Substitutions in a minibinder against a DUF4189 domain-containing protein

The target is a DUF4189 domain-containing protein from Gammaproteobacteria.

Target sequence: MVELPGGVCLPPDHQNSPLNNLPSASPPPPVWATRWGAIASDGNGVFGIVNDMPSKRKAQNAAIAACKSQGGGGCIVKREYYNQCAAVVLSETRSAYANAPTKEEALEIGKQDCAATNTGECWVHYSGCSMPVRVN

Starting binder: DESYLDFYSEILDLNDEGISGPVTLLVIYVEEDDTFLAAFLYKDKDGLPKSLTIGNEMTVEELKKVLKEKGIEFDVDEFLRRR

All structures here are computed, so every effect on binding is a prediction, not a measurement.

Mutant 1. The starting binder receives Leu5→Lys and Leu48→Pro. Leu5 rests against target Asn61 and Ile64, and Leu48, in the binder's fourth strand, against target Val124 and His125. The modelled interface deteriorates, and no reliable pose emerges. Proline may disrupt the strand, or lysine may be a poor partner for target Ile64.

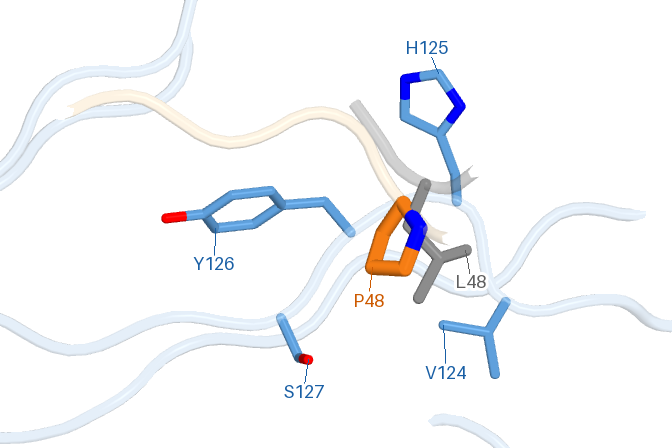
Leu48→Pro, overlaid on the earlier pose near target Val124, His125, Tyr126 and Ser127, with the old side chain gray, the new one orange and target residues blue. Throughout, dashed lines are the polar contacts of just the one model drawn; the text counts only contacts that most of the models share.

Mutant 2. Leu5→Val is paired with Pro49→Ala, again on the starting binder. Leu5 touches target Asn61 and Ile64, and Pro49 touches target His125. The pair makes the modelled interface deteriorate. The binder cannot be placed with confidence, perhaps because both patches lose nonpolar surface at once.

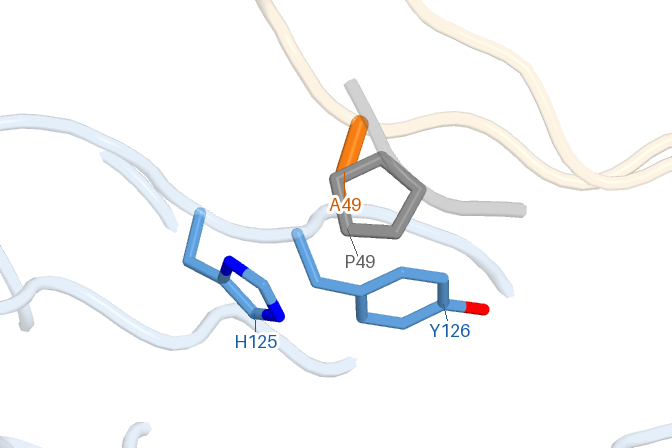
Pro49→Ala beside target His125 and Tyr126.

Mutant 3. Asp33→Tyr and Lys50→Tyr replace two charges. Asp33 forms a salt bridge with target Lys58, while Lys50 hydrogen-bonds to the backbone of target Ser127 and sits near the like charge of target Lys103. The modelled interface deteriorates, leaving the pose uncertain. Losing these polar links may outweigh any relief from repulsion.

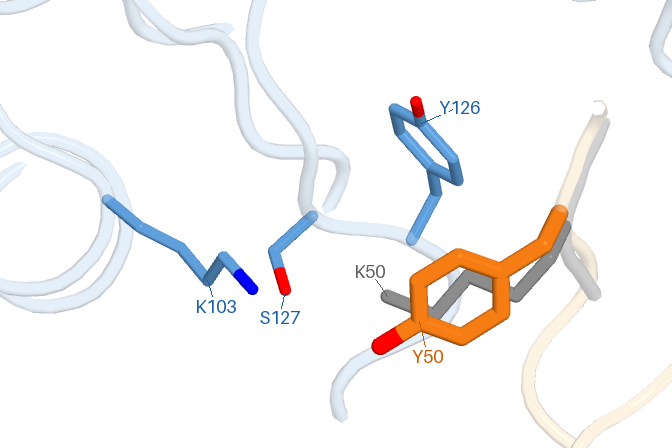
Lys50→Tyr, overlaid on the earlier pose, with target Lys103, Tyr126 and Ser127.

Mutant 4. Leu5→Val comes with Thr53→Asn. Leu5 lies on target Asn61 and Ile64, while Thr53, in the fourth strand, only grazes target Asn51 and Met53. The modelled interface improves greatly, and this becomes the running best. Val5 keeps the contact with target Asn61. Asn53 meets target Asp52 and hydrogen-bonds to its backbone, a bond that binder Asn56 also gains, and binder Leu37 reaches target Lys58. The amide plausibly secures the strand against the target loop, though neither substitution is tested alone.

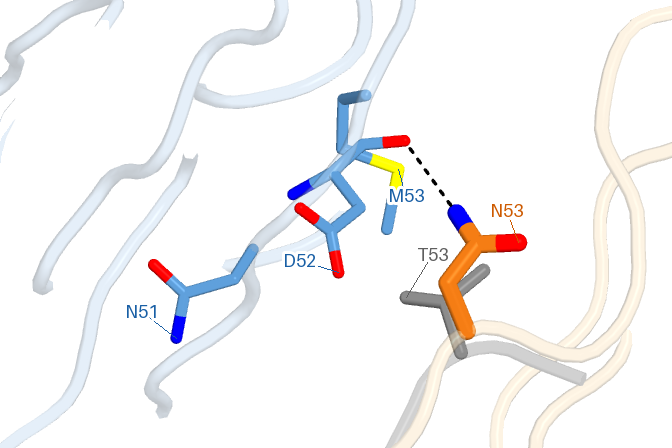
Thr53→Asn beside target Asn51, Asp52 and Met53.

Mutant 5. The substitutions are Ser51→Ala and Asn56→Gly. Ser51 hydrogen-bonds to the target backbone at Ile49 and Asn51. Asn56 does so at Asp52 and also touches target Pro54. The modelled interface deteriorates sharply, with no dependable pose. Neither replacement can make side-chain hydrogen bonds, which may account for the loss.

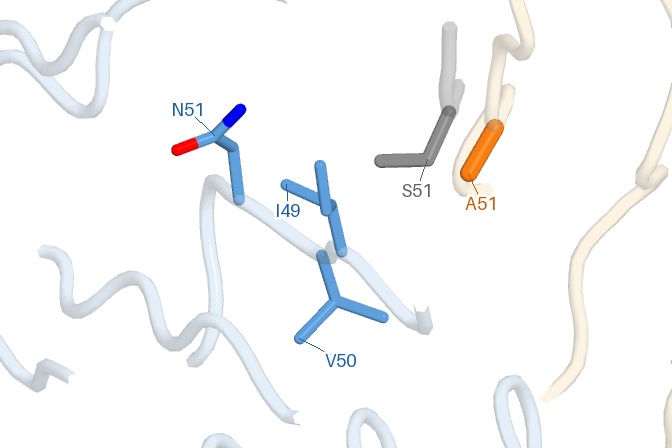
Ser51→Ala with target Ile49, Val50 and Asn51.

Mutant 6. Pro49→Val alters a residue lying against target His125 and Tyr126, and Val66→Leu alters a binder helix position with no lasting target contact. A large deterioration of the modelled interface follows. With the pose unresolved, a local misfit cannot be told apart from a disturbance of the binder's fold.

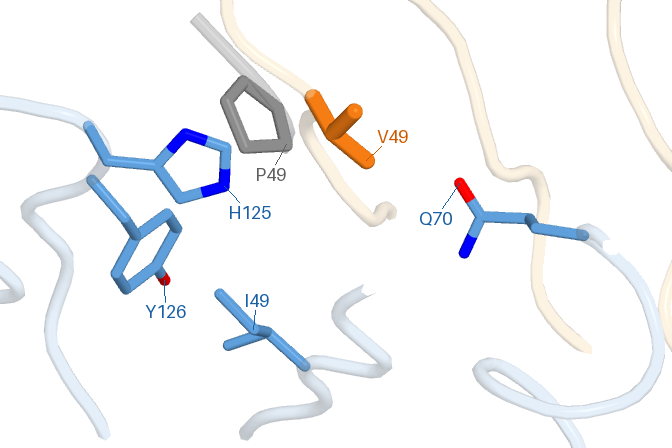
Pro49→Val among target Ile49, Gln70, His125 and Tyr126.

Mutant 7. Asp46→Asn accompanies Ser51→Thr. Asp46, in a loop, has no regular target partner, whereas Ser51 bonds to the backbone of target Ile49 and Asn51. Here the modelled interface deteriorates badly, and the binder's placement is uncertain. Threonine keeps the hydroxyl, so its extra methyl may crowd the site, but Asn46 could also be responsible.

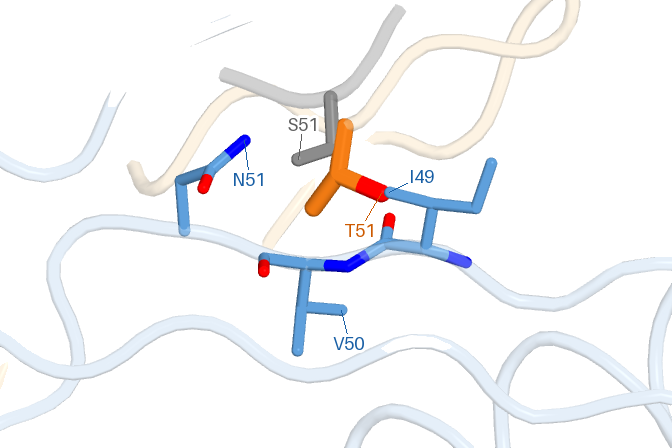
Ser51→Thr, overlaid on the earlier pose, with target Ile49, Val50 and Asn51.

Mutant 8. Phe7→Tyr is combined with Asn56→Met. Phe7, in the first strand, covers Ala65, Lys68 and Ser69 of a target helix. Asn56 touches target Pro54 and bonds to the backbone of target Asp52. The modelled interface improves, and both substitutions enter the running best. Tyr7 keeps the same partners, and Met56 lies against target Arg35 and Pro54. Binder Val5 gains target Ile64, while binder Ser51 trades its bond to target Ile49 for contact with target Val50. Added packing may repay the lost hydrogen bonds, although each substitution's share is unknown.

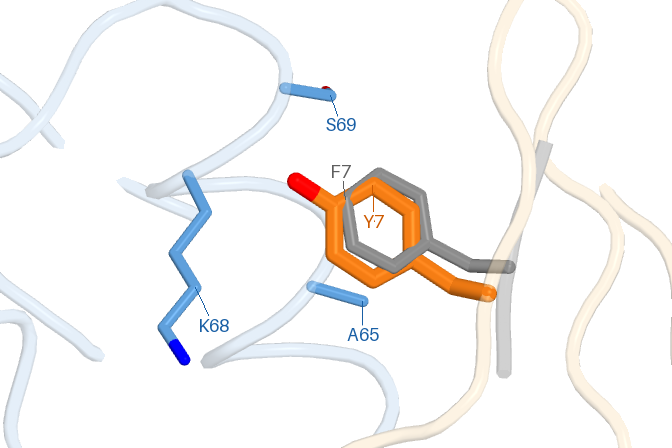
Phe7→Tyr against target Ala65, Lys68 and Ser69.

Mutant 9. Val5→Tyr and Ser9→Asn enlarge two side chains. Val5 touches target Asn61 and Ile64, and Ser9 just brushes target Ser69. The modelled interface deteriorates markedly. Asn9 gains a hydrogen bond to the backbone of target Ser69, but Tyr5 retains only target Asn61. Binder Leu26 loses target Ala65, and binder Val30 and Leu37 lose target Lys58, suggesting that the added bulk shifts the sheet on the target helix.

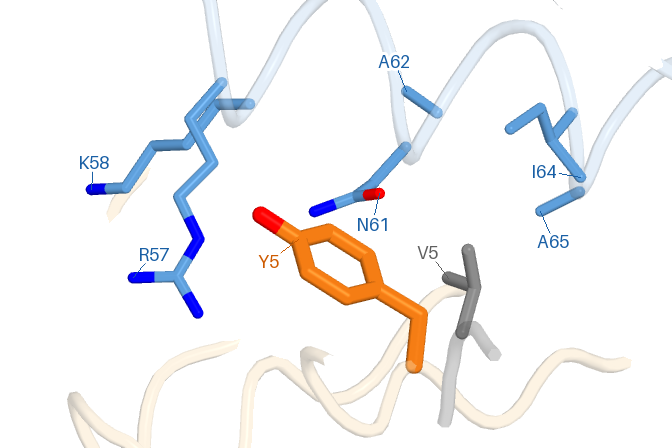
Val5→Tyr with target Arg57, Lys58, Asn61, Ala62, Ile64 and Ala65.

Mutant 10. Met56→Tyr changes only the loop residue that rests on target Arg35 and Pro54. The result is a severe deterioration of the modelled interface, without a trustworthy pose. A rigid ring probably fits poorly where slimmer methionine and asparagine are accommodated.

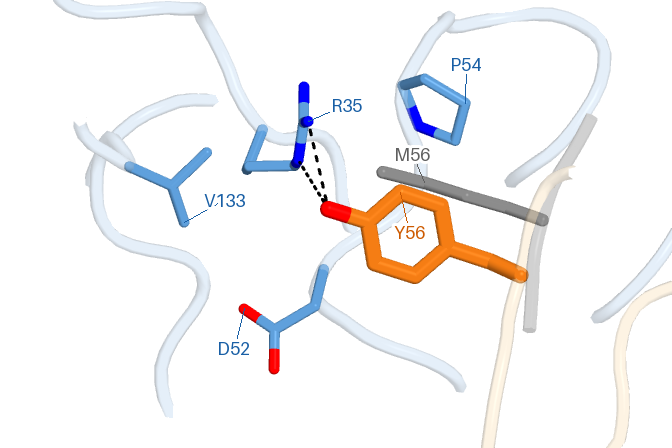
Met56→Tyr near target Arg35, Asp52, Pro54 and Val133.

Mutant 11. Leu48→Thr joins Asn53→Gly. Leu48 now only skims target Val124 and His125, and Asn53 bonds to the backbone of target Asp52. The modelled interface deteriorates steeply, and no clear docking arrangement remains. Glycine removes the bonding amide and may loosen the strand, though threonine's part is not separated.

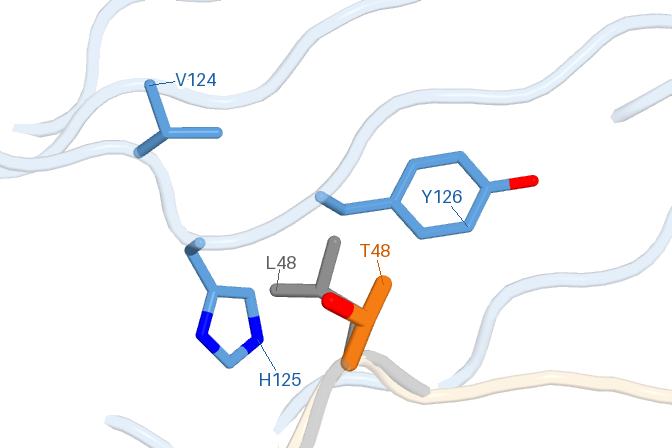
Leu48→Thr beside target Val124, His125 and Tyr126.

Mutant 12. Val30→Leu and Asn53→Leu act on two strands. Val30 touches target Lys58, and Asn53 holds the backbone of target Asp52. Together they make the modelled interface deteriorate. Leu30 still meets target Lys58 and Leu53 settles on target Met53, but the hydrogen bond is gone and binder Glu57 leaves target Pro54. Nonpolar contact seems not to compensate.

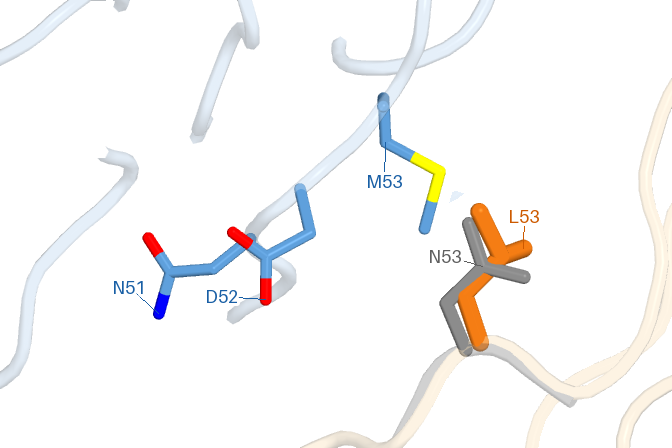
Asn53→Leu with target Asn51, Asp52 and Met53.

Mutant 13. Asp33→Pro replaces a loop residue that pairs with target Lys58. The modelled interface deteriorates greatly, and the pose is in doubt. Loss of the salt bridge would fit both this result and mutant 3, although proline may also distort the loop.

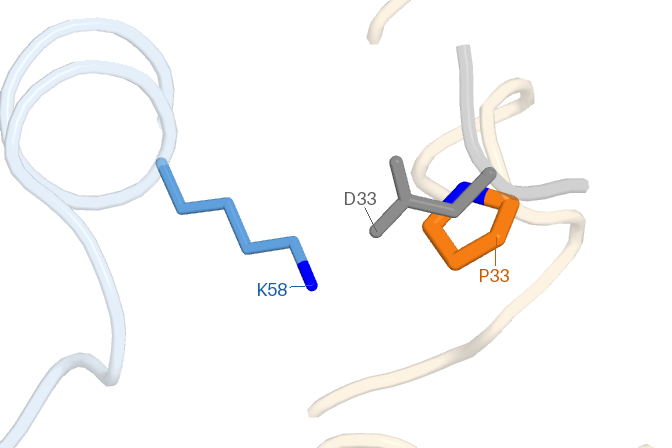
Asp33→Pro beside target Lys58.

Mutant 14. Glu57→Gln swaps an acid for its amide in a binder loop. Glu57 touches target Pro54 and forms a salt bridge with target Lys58. A sharp deterioration of the modelled interface results, with no reliable placement. Because the two side chains are similar in size, the missing charge is the likely cause.

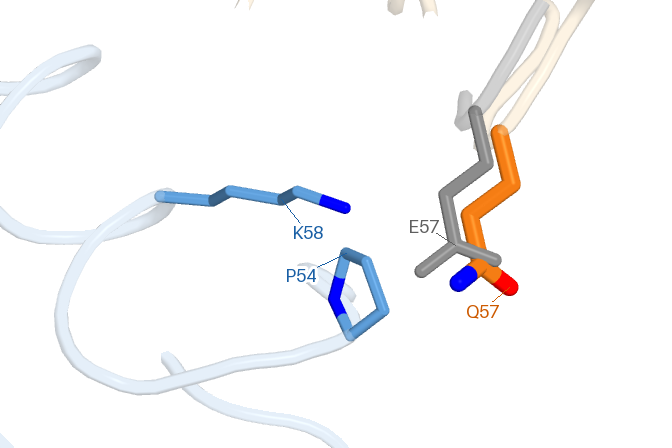
Glu57→Gln with target Pro54 and Lys58.

Mutant 15. Val30→Asp puts an acid in the second strand, where valine leans on target Lys58. The modelled interface improves substantially, making this the running best. Asp30 forms salt bridges with target Arg57 and Lys58. Binder Thr35 gains a hydrogen bond to target Lys58, and binder Asn53 gains one to the backbone of target Asn51. Binder Glu32 still touches target Arg57 but loses their salt bridge. One carboxylate serving both basic residues probably explains the gain.

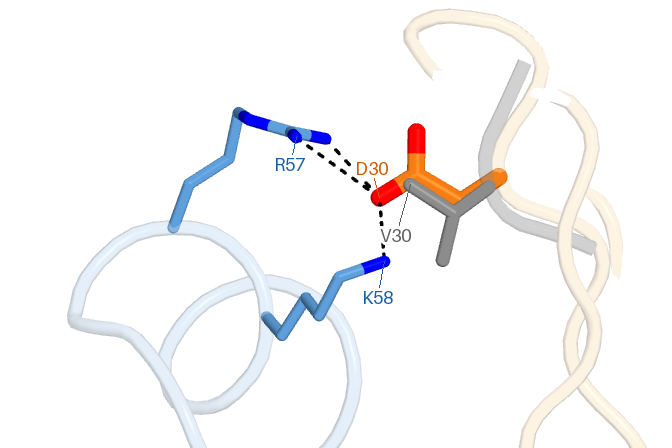
Val30→Asp beside target Arg57 and Lys58.

Mutant 16. Glu2→Lys is tried with Tyr7→Asn. Glu2 scarcely reaches target Gly74, while Tyr7 covers target Ala65, Lys68 and Ser69. The modelled interface deteriorates. Neither new residue holds a target contact, and binder Val5 loses target Ile64. Removing the ring from the helix surface is a plausible cause, though the charge reversal may contribute.

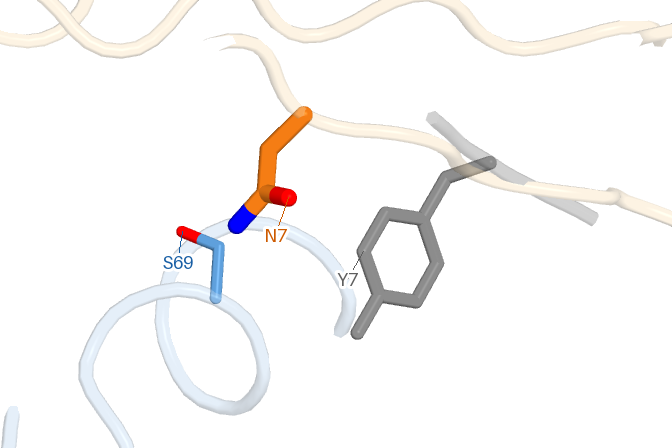
Tyr7→Asn near target Ser69, with the old binder overlaid on the new pose.

Mutant 17. Leu26→Phe changes a second-strand residue seated on target Ala65 and Ala66. The modelled interface deteriorates heavily. Phe26 touches the same alanines, and binder Glu32 regains its salt bridge with target Arg57, so the contacts do not explain the result. The ring may be too bulky this close to the helix.

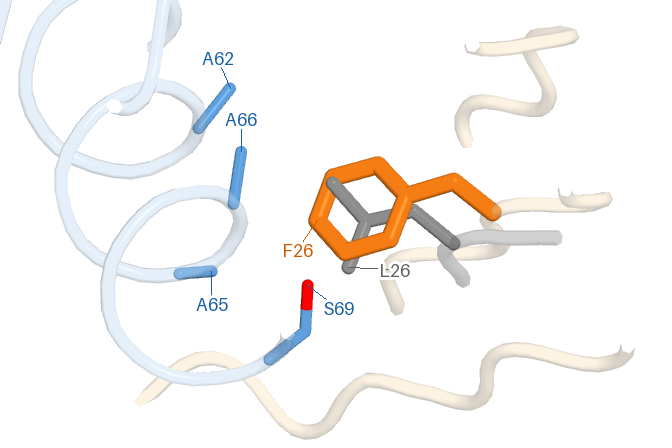
Leu26→Phe against target Ala62, Ala65, Ala66 and Ser69.

Mutant 18. Leu37→Asn and Pro49→Ile replace residues touching target Met53 and Tyr126, respectively. The modelled interface is essentially unchanged, and neither is kept. Asn37 still meets target Met53, while Ile49 contacts target His125 and makes a backbone-to-backbone hydrogen bond with it. Binder Thr24 gains a bond to target Gln70, but binder Asn53 loses its bond to target Asp52. Such gains and losses may cancel.

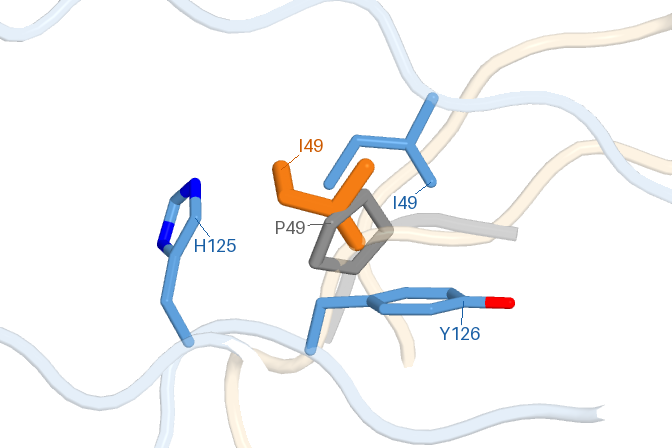
Pro49→Ile with target Ile49, His125 and Tyr126.

Mutant 19. Tyr7→Phe accompanies Leu48→Thr. Tyr7 lies on target Ala65, Lys68 and Ser69, and Leu48 on target His125. The modelled interface holds about level, so the running best stands. Phe7 keeps the ring's partners, and Thr48 touches target Tyr126. The tyrosine hydroxyl appears dispensable, and the tolerance of Thr48 hints that Gly53 was the larger problem in mutant 11.

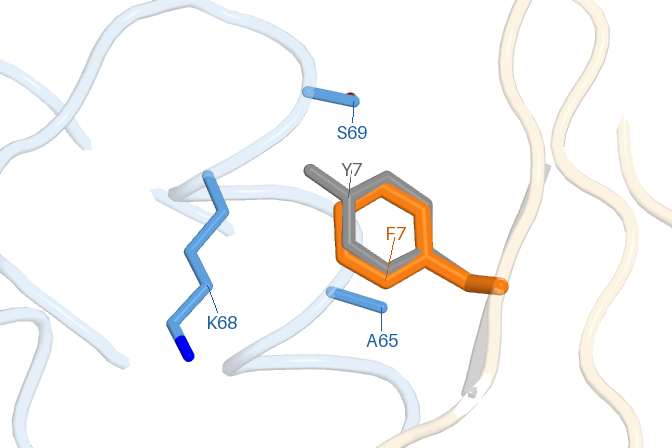
Tyr7→Phe against target Ala65, Lys68 and Ser69.

The best design overall is mutant 15, which carries Leu5→Val, Phe7→Tyr, Val30→Asp, Thr53→Asn and Asn56→Met. Its interface is confidently predicted and improves greatly on the starting model.

Final binder: DESYVDYYSEILDLNDEGISGPVTLLVIYDEEDDTFLAAFLYKDKDGLPKSLNIGMEMTVEELKKVLKEKGIEFDVDEFLRRR

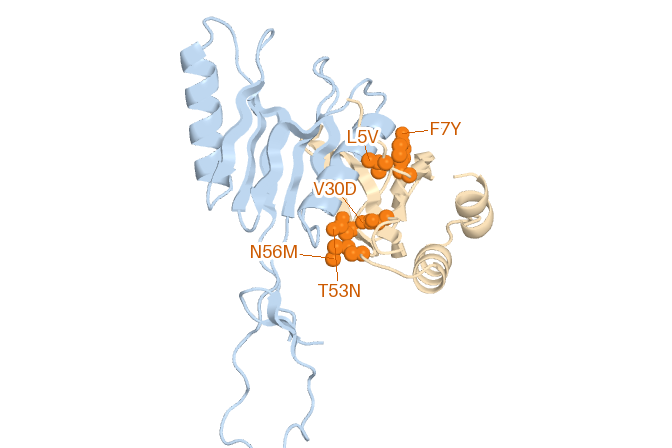
The whole final complex, with the target pale blue, the binder pale orange and the side chains that differ from the start as orange spheres.

The predictions most clearly favor acidic side chains facing target Arg57 and Lys58. Single substitutions support binder Asp30, Asp33 and Glu57. Further along that target helix, the favored design offers moderately sized nonpolar residues at binder Val5, Leu26 and the untested Ile28, plus a tyrosine or phenylalanine ring at position 7.

Along target residues 49 to 54, the models favor binder Ser51, an Asn53 that hydrogen-bonds to the target backbone, and a flexible Met56, although most of this evidence comes from paired substitutions. Binder positions 48 and 49, near target His125 and Tyr126, accept some changes without a net predicted gain.

The predictions argue against aromatic rings at binder positions 26 and 56 and against removing the acids near target Lys58. Less certainly, they disfavor tyrosine or lysine at position 5, proline at 48, and glycine or leucine at 53.